The target is a DUF721 domain-containing protein from a Desulfobacteraceae bacterium, possibly just one domain of it. Its site combines helical surface with neighbouring loops, and the binder is a 117-residue nanobody. The structures and binding effects described here all come from computation, with nothing measured.

Target sequence: MQDKRSKNSESVHIGEVLHTLILSCRKETHTELDIIRRIWNSALNATVTANAQPAALKESILLVTVKSSTVTHQLRFQLFDIMKKINTEMGHDRISEIKLKTGTF

Starting nanobody: QVQLVESGGGLVQAGDSLRLSCAASGRTDDIFWAGWFRQAPGKERERVASILVPIGSTDYADSVKGRFTISRDNAKRTLYLQMNTLKPEDTAVYYCAAKRLFQPYYWGQGTQVTVSS

Numbering is sequential along each chain, not by an antibody scheme. Edits always refer to the binder, and each design is made from and compared with the best so far, called the incumbent.

At the start, binder F32 (CDR1) and L52, P54 and I55 (CDR2) gather around target I35. In CDR3, K99 forms a salt bridge with target E89, which L101 and F102 also touch. Binder W33, framework R47 and D59 meet the target loop at G91 and H92.

What does L52→R/L101→R do to the starting design?

Result: The pair is predicted to be severely damaging. L52 originally rests on target I35 and M90, and L101 on target E89, but the variant has no reliable pose. Placing charge beside a hydrophobic patch may be costly, though neither arginine can be singled out.

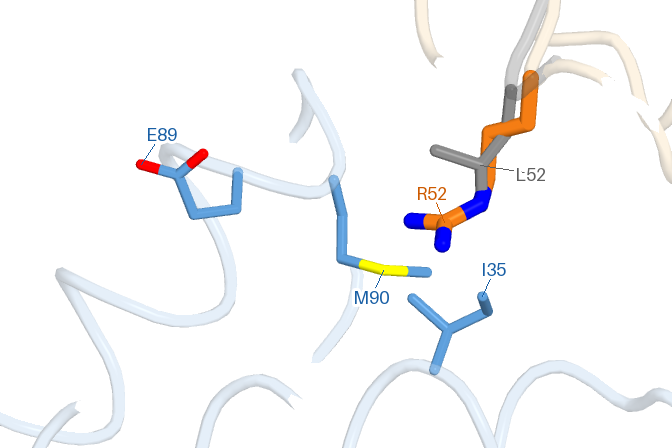
L52→R near target I35, E89 and M90, with the variant laid onto the earlier pose, the old side chain gray, the new one orange and target residues blue. Each close-up shows one of several predicted models, with close polar atoms joined by dashes; the text counts only contacts that most of the models share.

How does F102→L in CDR3 fare?

Result: It is predicted to be advantageous and becomes the incumbent. Leucine trades contact with target I39 for A43, keeping the packing on S42 and E89 and the backbone hydrogen bond to E89. Binder F32 also reaches target R38. The smaller side chain may fit this helix surface more easily.

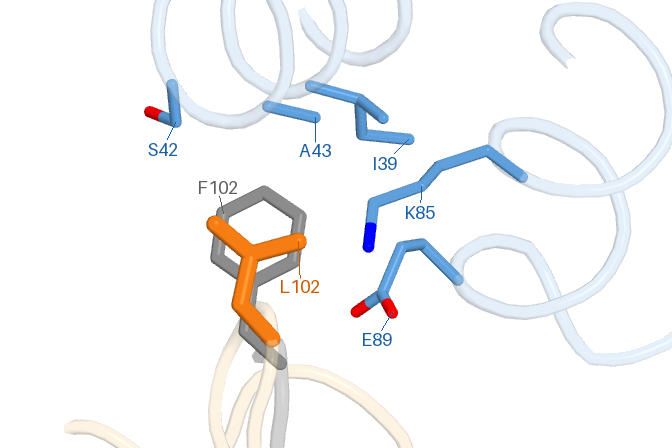
F102→L beside target I39, S42, A43 and E89.

What follows from L101→M/L102→F/Q103→G, all in CDR3?

Result: A damaging effect is predicted. M101 keeps target I39 but exchanges E89 for R38, F102 adds target I39, and position 103 makes no stable contact either way. Binder F32 loses target R38 and I39. Undoing the helpful leucine is a plausible cause.

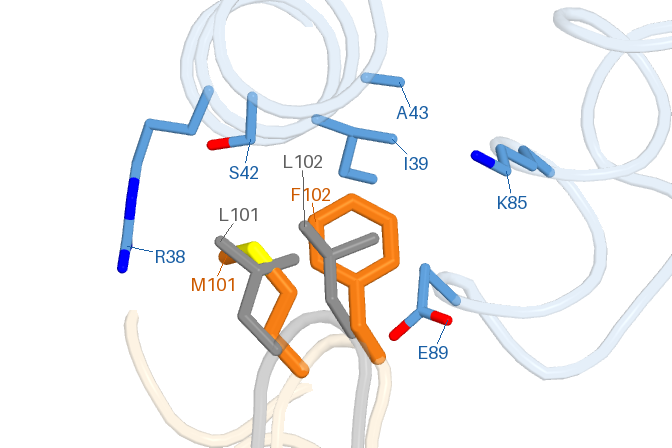
L102→F and L101→M near target R38, I39, S42 and E89.

How does F32→W/L101→M/Y105→P compare?

Result: This combination is predicted to be damaging. W32 keeps target I35, R38 and I39 and turns packing on E89 into a hydrogen bond with its backbone. M101 loses target E89, P105 gives up tyrosine's faint touch on target T88 and G91, and binder W33 loses its hydrogen bond to the target M90 backbone. Proline might distort CDR3, but its effect is not isolated.

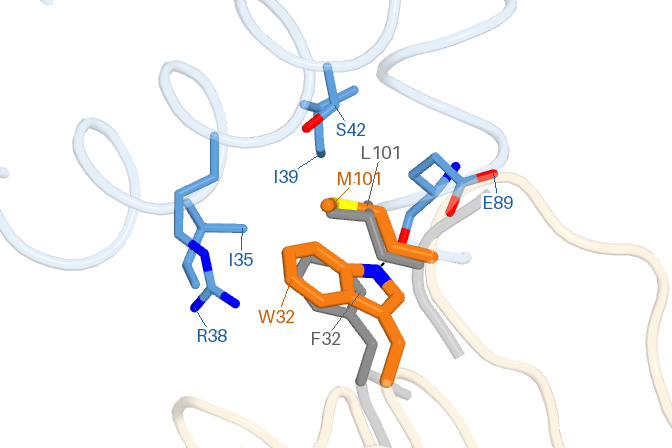
F32→W and L101→M near target I35, R38, I39 and E89.

What about L101→M alone?

Result: The edit is predicted to be damaging. The side chain again moves from target E89 to R38 while retaining I39, and binder F32 loses target R38. In this setting, methionine may simply take over a neighbour's contact while surrendering its own.

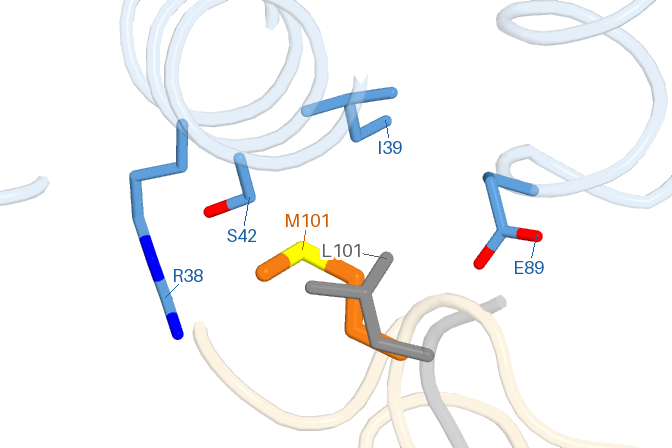
L101→M near target R38, I39 and E89.

What happens with W33→L/L101→M?

Result: Together they are predicted to be advantageous, and both enter the incumbent. In CDR1, L33 replaces tryptophan's hydrogen bond to the target M90 backbone with packing on M90, and still touches G91. M101 behaves as before. Since this design differs from the previous one only at position 33, the gain points to leucine, which may sit more snugly against the loop.

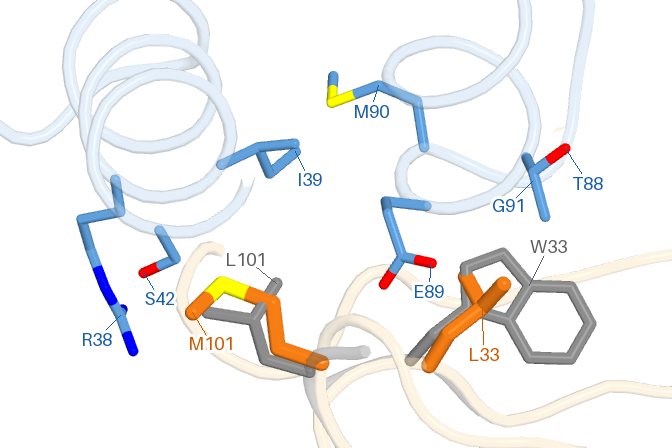
L101→M and W33→L near target R38, I39, M90 and G91.

What is the effect of F32→W/S50→N/R100→Y?

Result: The set is predicted to be advantageous and is carried forward. W32 adds target R38 to its packing on I35, I39 and E89, and hydrogen-bonds to the E89 backbone, something phenylalanine's ring cannot do. In CDR2, N50 settles against target G91, which serine only grazed. Position 100 in CDR3 stays marginal to target E89. Binder L33 gains target E89, while L52 loses target I35. The edits share the credit.

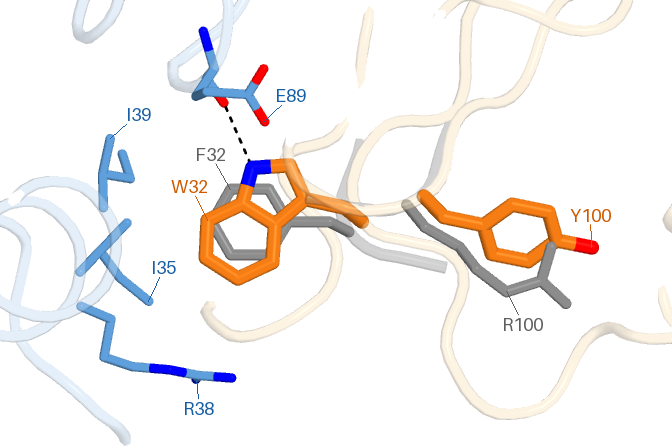
F32→W and R100→Y near target I35, R38, I39 and E89.

How does CDR1 respond to W32→S/L33→R?

Result: The prediction is severely damaging. Serine abandons target I35, R38 and I39 and only brushes E89. R33 hydrogen-bonds to the target E89 backbone but loses leucine's packing, and binder R47, N50 and D59 let go of target G91 and H92. A polar bond apparently cannot replace so much hydrophobic contact.

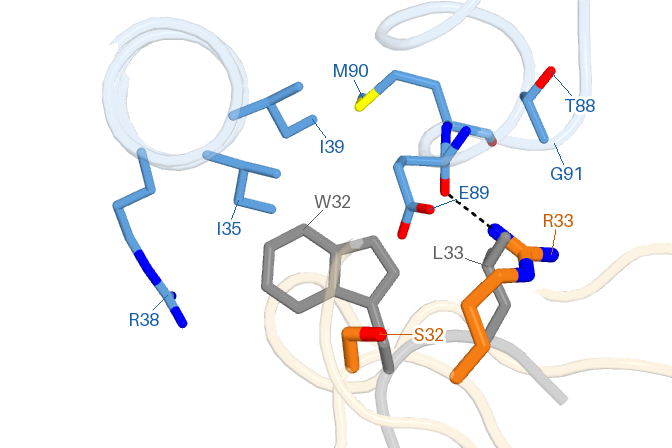
L33→R and W32→S near target I35, R38, I39, E89 and M90.

Where does L33→W/N50→S/M101→H lead?

Result: These edits are predicted to be strongly damaging. W33 retains only target G91, and S50 loses its hold on that residue. H101 gives up target R38 but packs on and hydrogen-bonds to E89, which seemingly fails to offset the weaker grip on the loop.

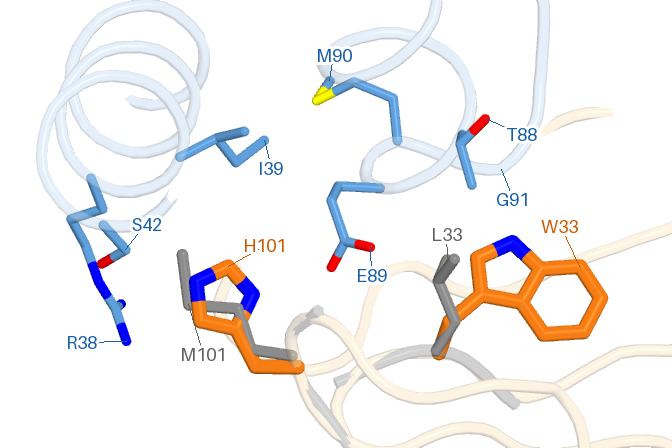
M101→H and L33→W near target I39, S42, E89 and G91.

What comes of W32→F/L33→W/L102→F?

Result: This is predicted to be heavily damaging. The pose shifts, and F32 lacks tryptophan's hydrogen bond and its contacts with target R38 and I39. W33 swaps packing on target E89 and M90 for a bond to the M90 backbone, and F102 trades target A43 for I39. Binder N50 loses target G91, although R47 gains target H92 and L52 regains target I35.

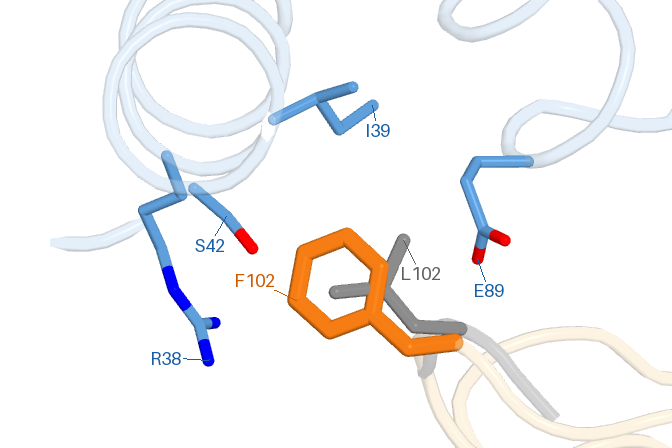
L102→F near target I39, S42 and E89, with the old binder laid onto the new pose.

How does L52→F/D59→S/L102→I perform?

Result: It is predicted to be damaging. F52 adds target I35 to M90, S59 still touches target H92, and I102 keeps leucine's partners. The contacts do not explain the decline.

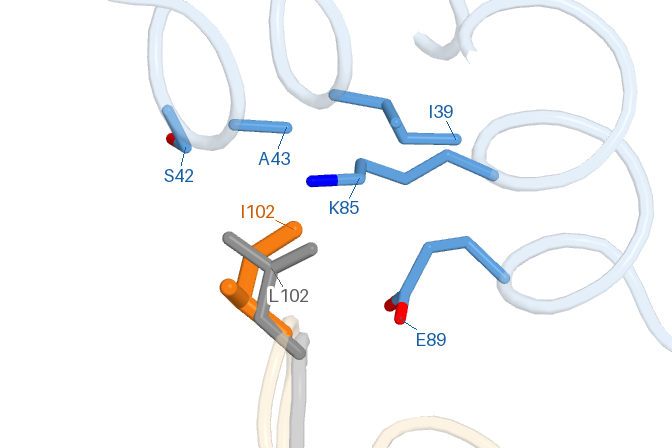
L102→I beside target S42, A43 and E89.

What does L52→I/Y100→T bring?

Result: The predicted effect is damaging. I52 reaches target I35 as well as M90, and position 100 remains barely in contact. However, binder L33 loses target E89 and M101 loses target I39, so the edits may unsettle neighbouring side chains.

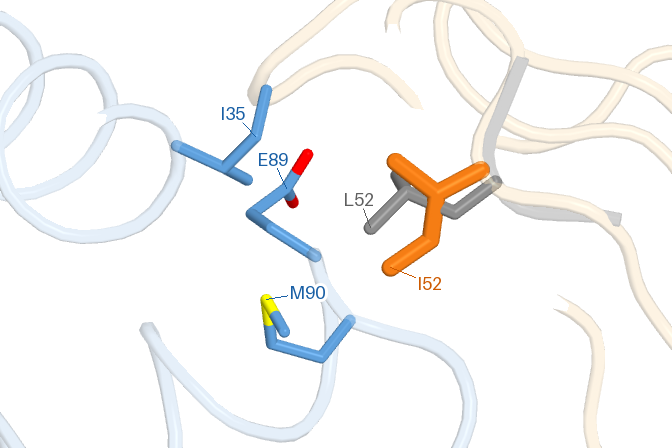
L52→I near target I35 and M90.

And L52→I/D59→Y/L102→Y?

Result: This design is predicted to be damaging. I52 and Y59 keep target M90 and H92, respectively. Y102 trades target A43 for I39 and hydrogen-bonds to S42, while binder R47 adds packing on target G91. But binder W32 loses target R38 and I39, and P54 loses target I35. An aromatic ring at 102 may compete with position 32 for the helix.

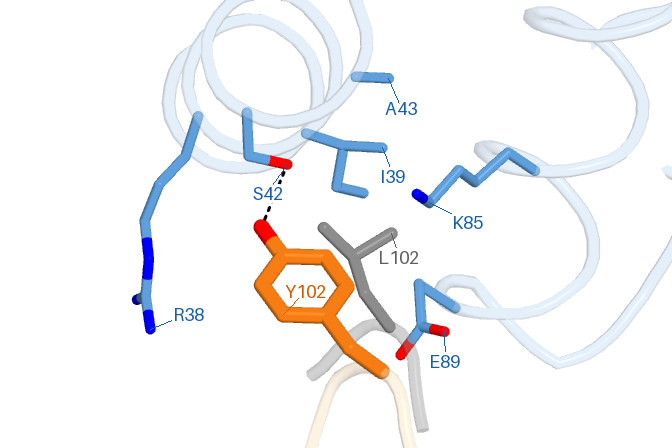
L102→Y near target R38, I39, S42 and A43.

What do the CDR2 edits N50→Q/L52→S/D59→L do?

Result: They are predicted to be severely damaging. Q50 adds a hydrogen bond to the target M90 backbone and L59 keeps target H92, but S52 no longer reaches M90. Binder L33 loses its packing on target E89, M90 and G91, suggesting that it depends on these CDR2 neighbours.

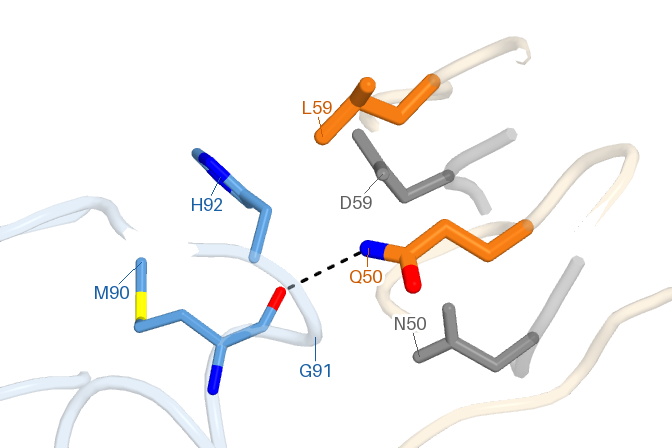
N50→Q and D59→L near target M90, G91 and H92.

What does L33→W do by itself?

Result: It is predicted to be strongly damaging. Tryptophan keeps target G91 and bonds to the M90 backbone, but forfeits packing on E89 and M90. Binder N50 loses target G91, while R47 gains target H92. This single edit supports the inference that the bulky ring fits here less well than leucine.

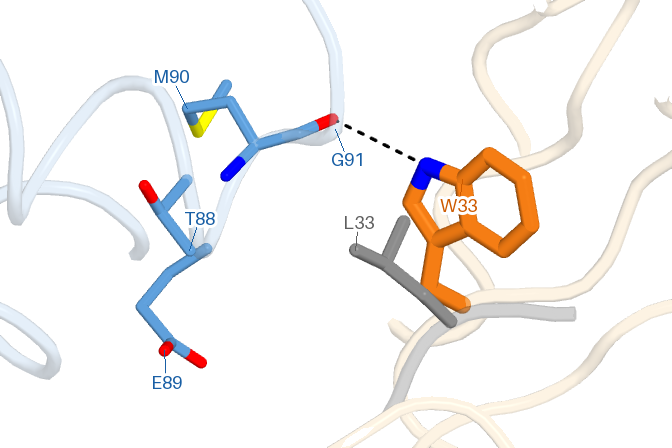
L33→W against target E89, M90 and G91.

How does D59→E/K99→H fare?

Result: The pair is predicted to be damaging. E59 still contacts target H92, but H99 replaces the salt bridge to target E89 with a hydrogen bond and packing, and binder M101 loses target R38. Histidine, usually uncharged, is probably a poorer partner for glutamate than lysine.

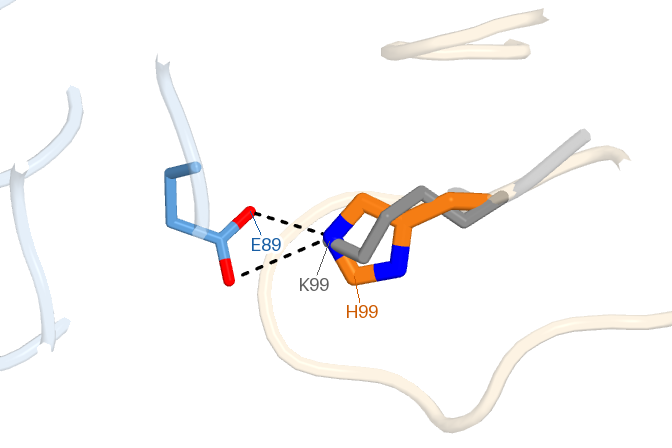
K99→H beside target E89.

What follows from L33→E/D59→S?

Result: A severely damaging effect is predicted. E33 loses target E89, M90 and G91, S59 loses target H92, and binder R47 and N50 detach from target G91. Glutamate at 33 may be repelled by target E89 and costly to bury beside M90.

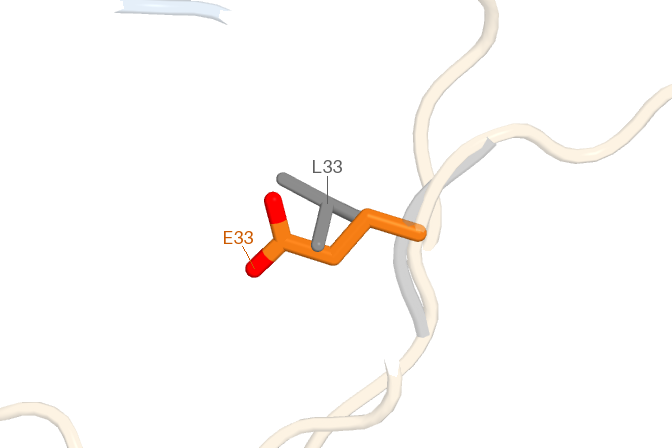
L33→E with the old binder laid onto the new pose and no target residue close enough to draw.

How does W32→F/M101→L/L102→F compare?

Result: It is predicted to be damaging. F32 loses target R38 and the hydrogen bond, and L101 leaves target R38, I39 and S42 for E89. F102 adds target I39 and K85, and binder L52 gains target I35, but L33 loses target E89. Broader contact at 102 again does not bring a better design.

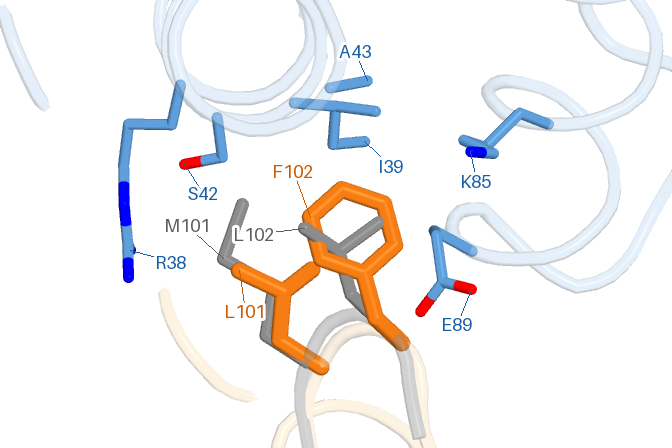
L102→F and M101→L near target R38, I39, S42, K85 and E89.

The best design overall carries F32→W/W33→L/S50→N/R100→Y/L101→M/F102→L. It is predicted to be far better than the start, with a confidently modelled interface.

Final nanobody: QVQLVESGGGLVQAGDSLRLSCAASGRTDDIWLAGWFRQAPGKERERVANILVPIGSTDYADSVKGRFTISRDNAKRTLYLQMNTLKPEDTAVYYCAAKYMLQPYYWGQGTQVTVSS

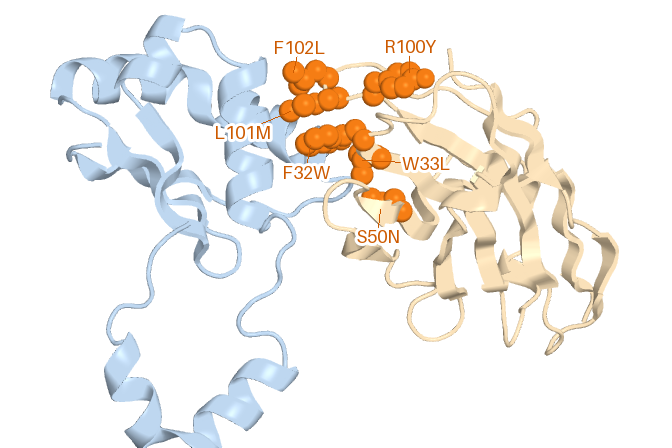
The whole final complex, with the target pale blue, the binder pale orange and side chains that differ from the start as orange spheres.

Against this target, the predictions favor hydrophobic side chains of well-matched size arranged around target E89. The clearest preferences are leucine at binder position 33, against target E89, M90 and G91, and leucine at 102, against target S42, A43 and E89. With less direct evidence, they favor W32 spanning target I35, R38 and I39 while bonding to the E89 backbone, K99 for the salt bridge, and L52 on target M90. Binder R47, N50 and D59 hold the target's G91–H92 loop, and P54 and I55 cover target I35. M101 belongs to the best design but is unfavorable when introduced alone, and Y100 has no established role.

The predictions argue against tryptophan or charge at 33, aromatic rings at 102, serine at 32, and arginine or serine at 52, although many of these appear only in combinations. They also give little reward for a new hydrogen bond that comes at the expense of existing packing.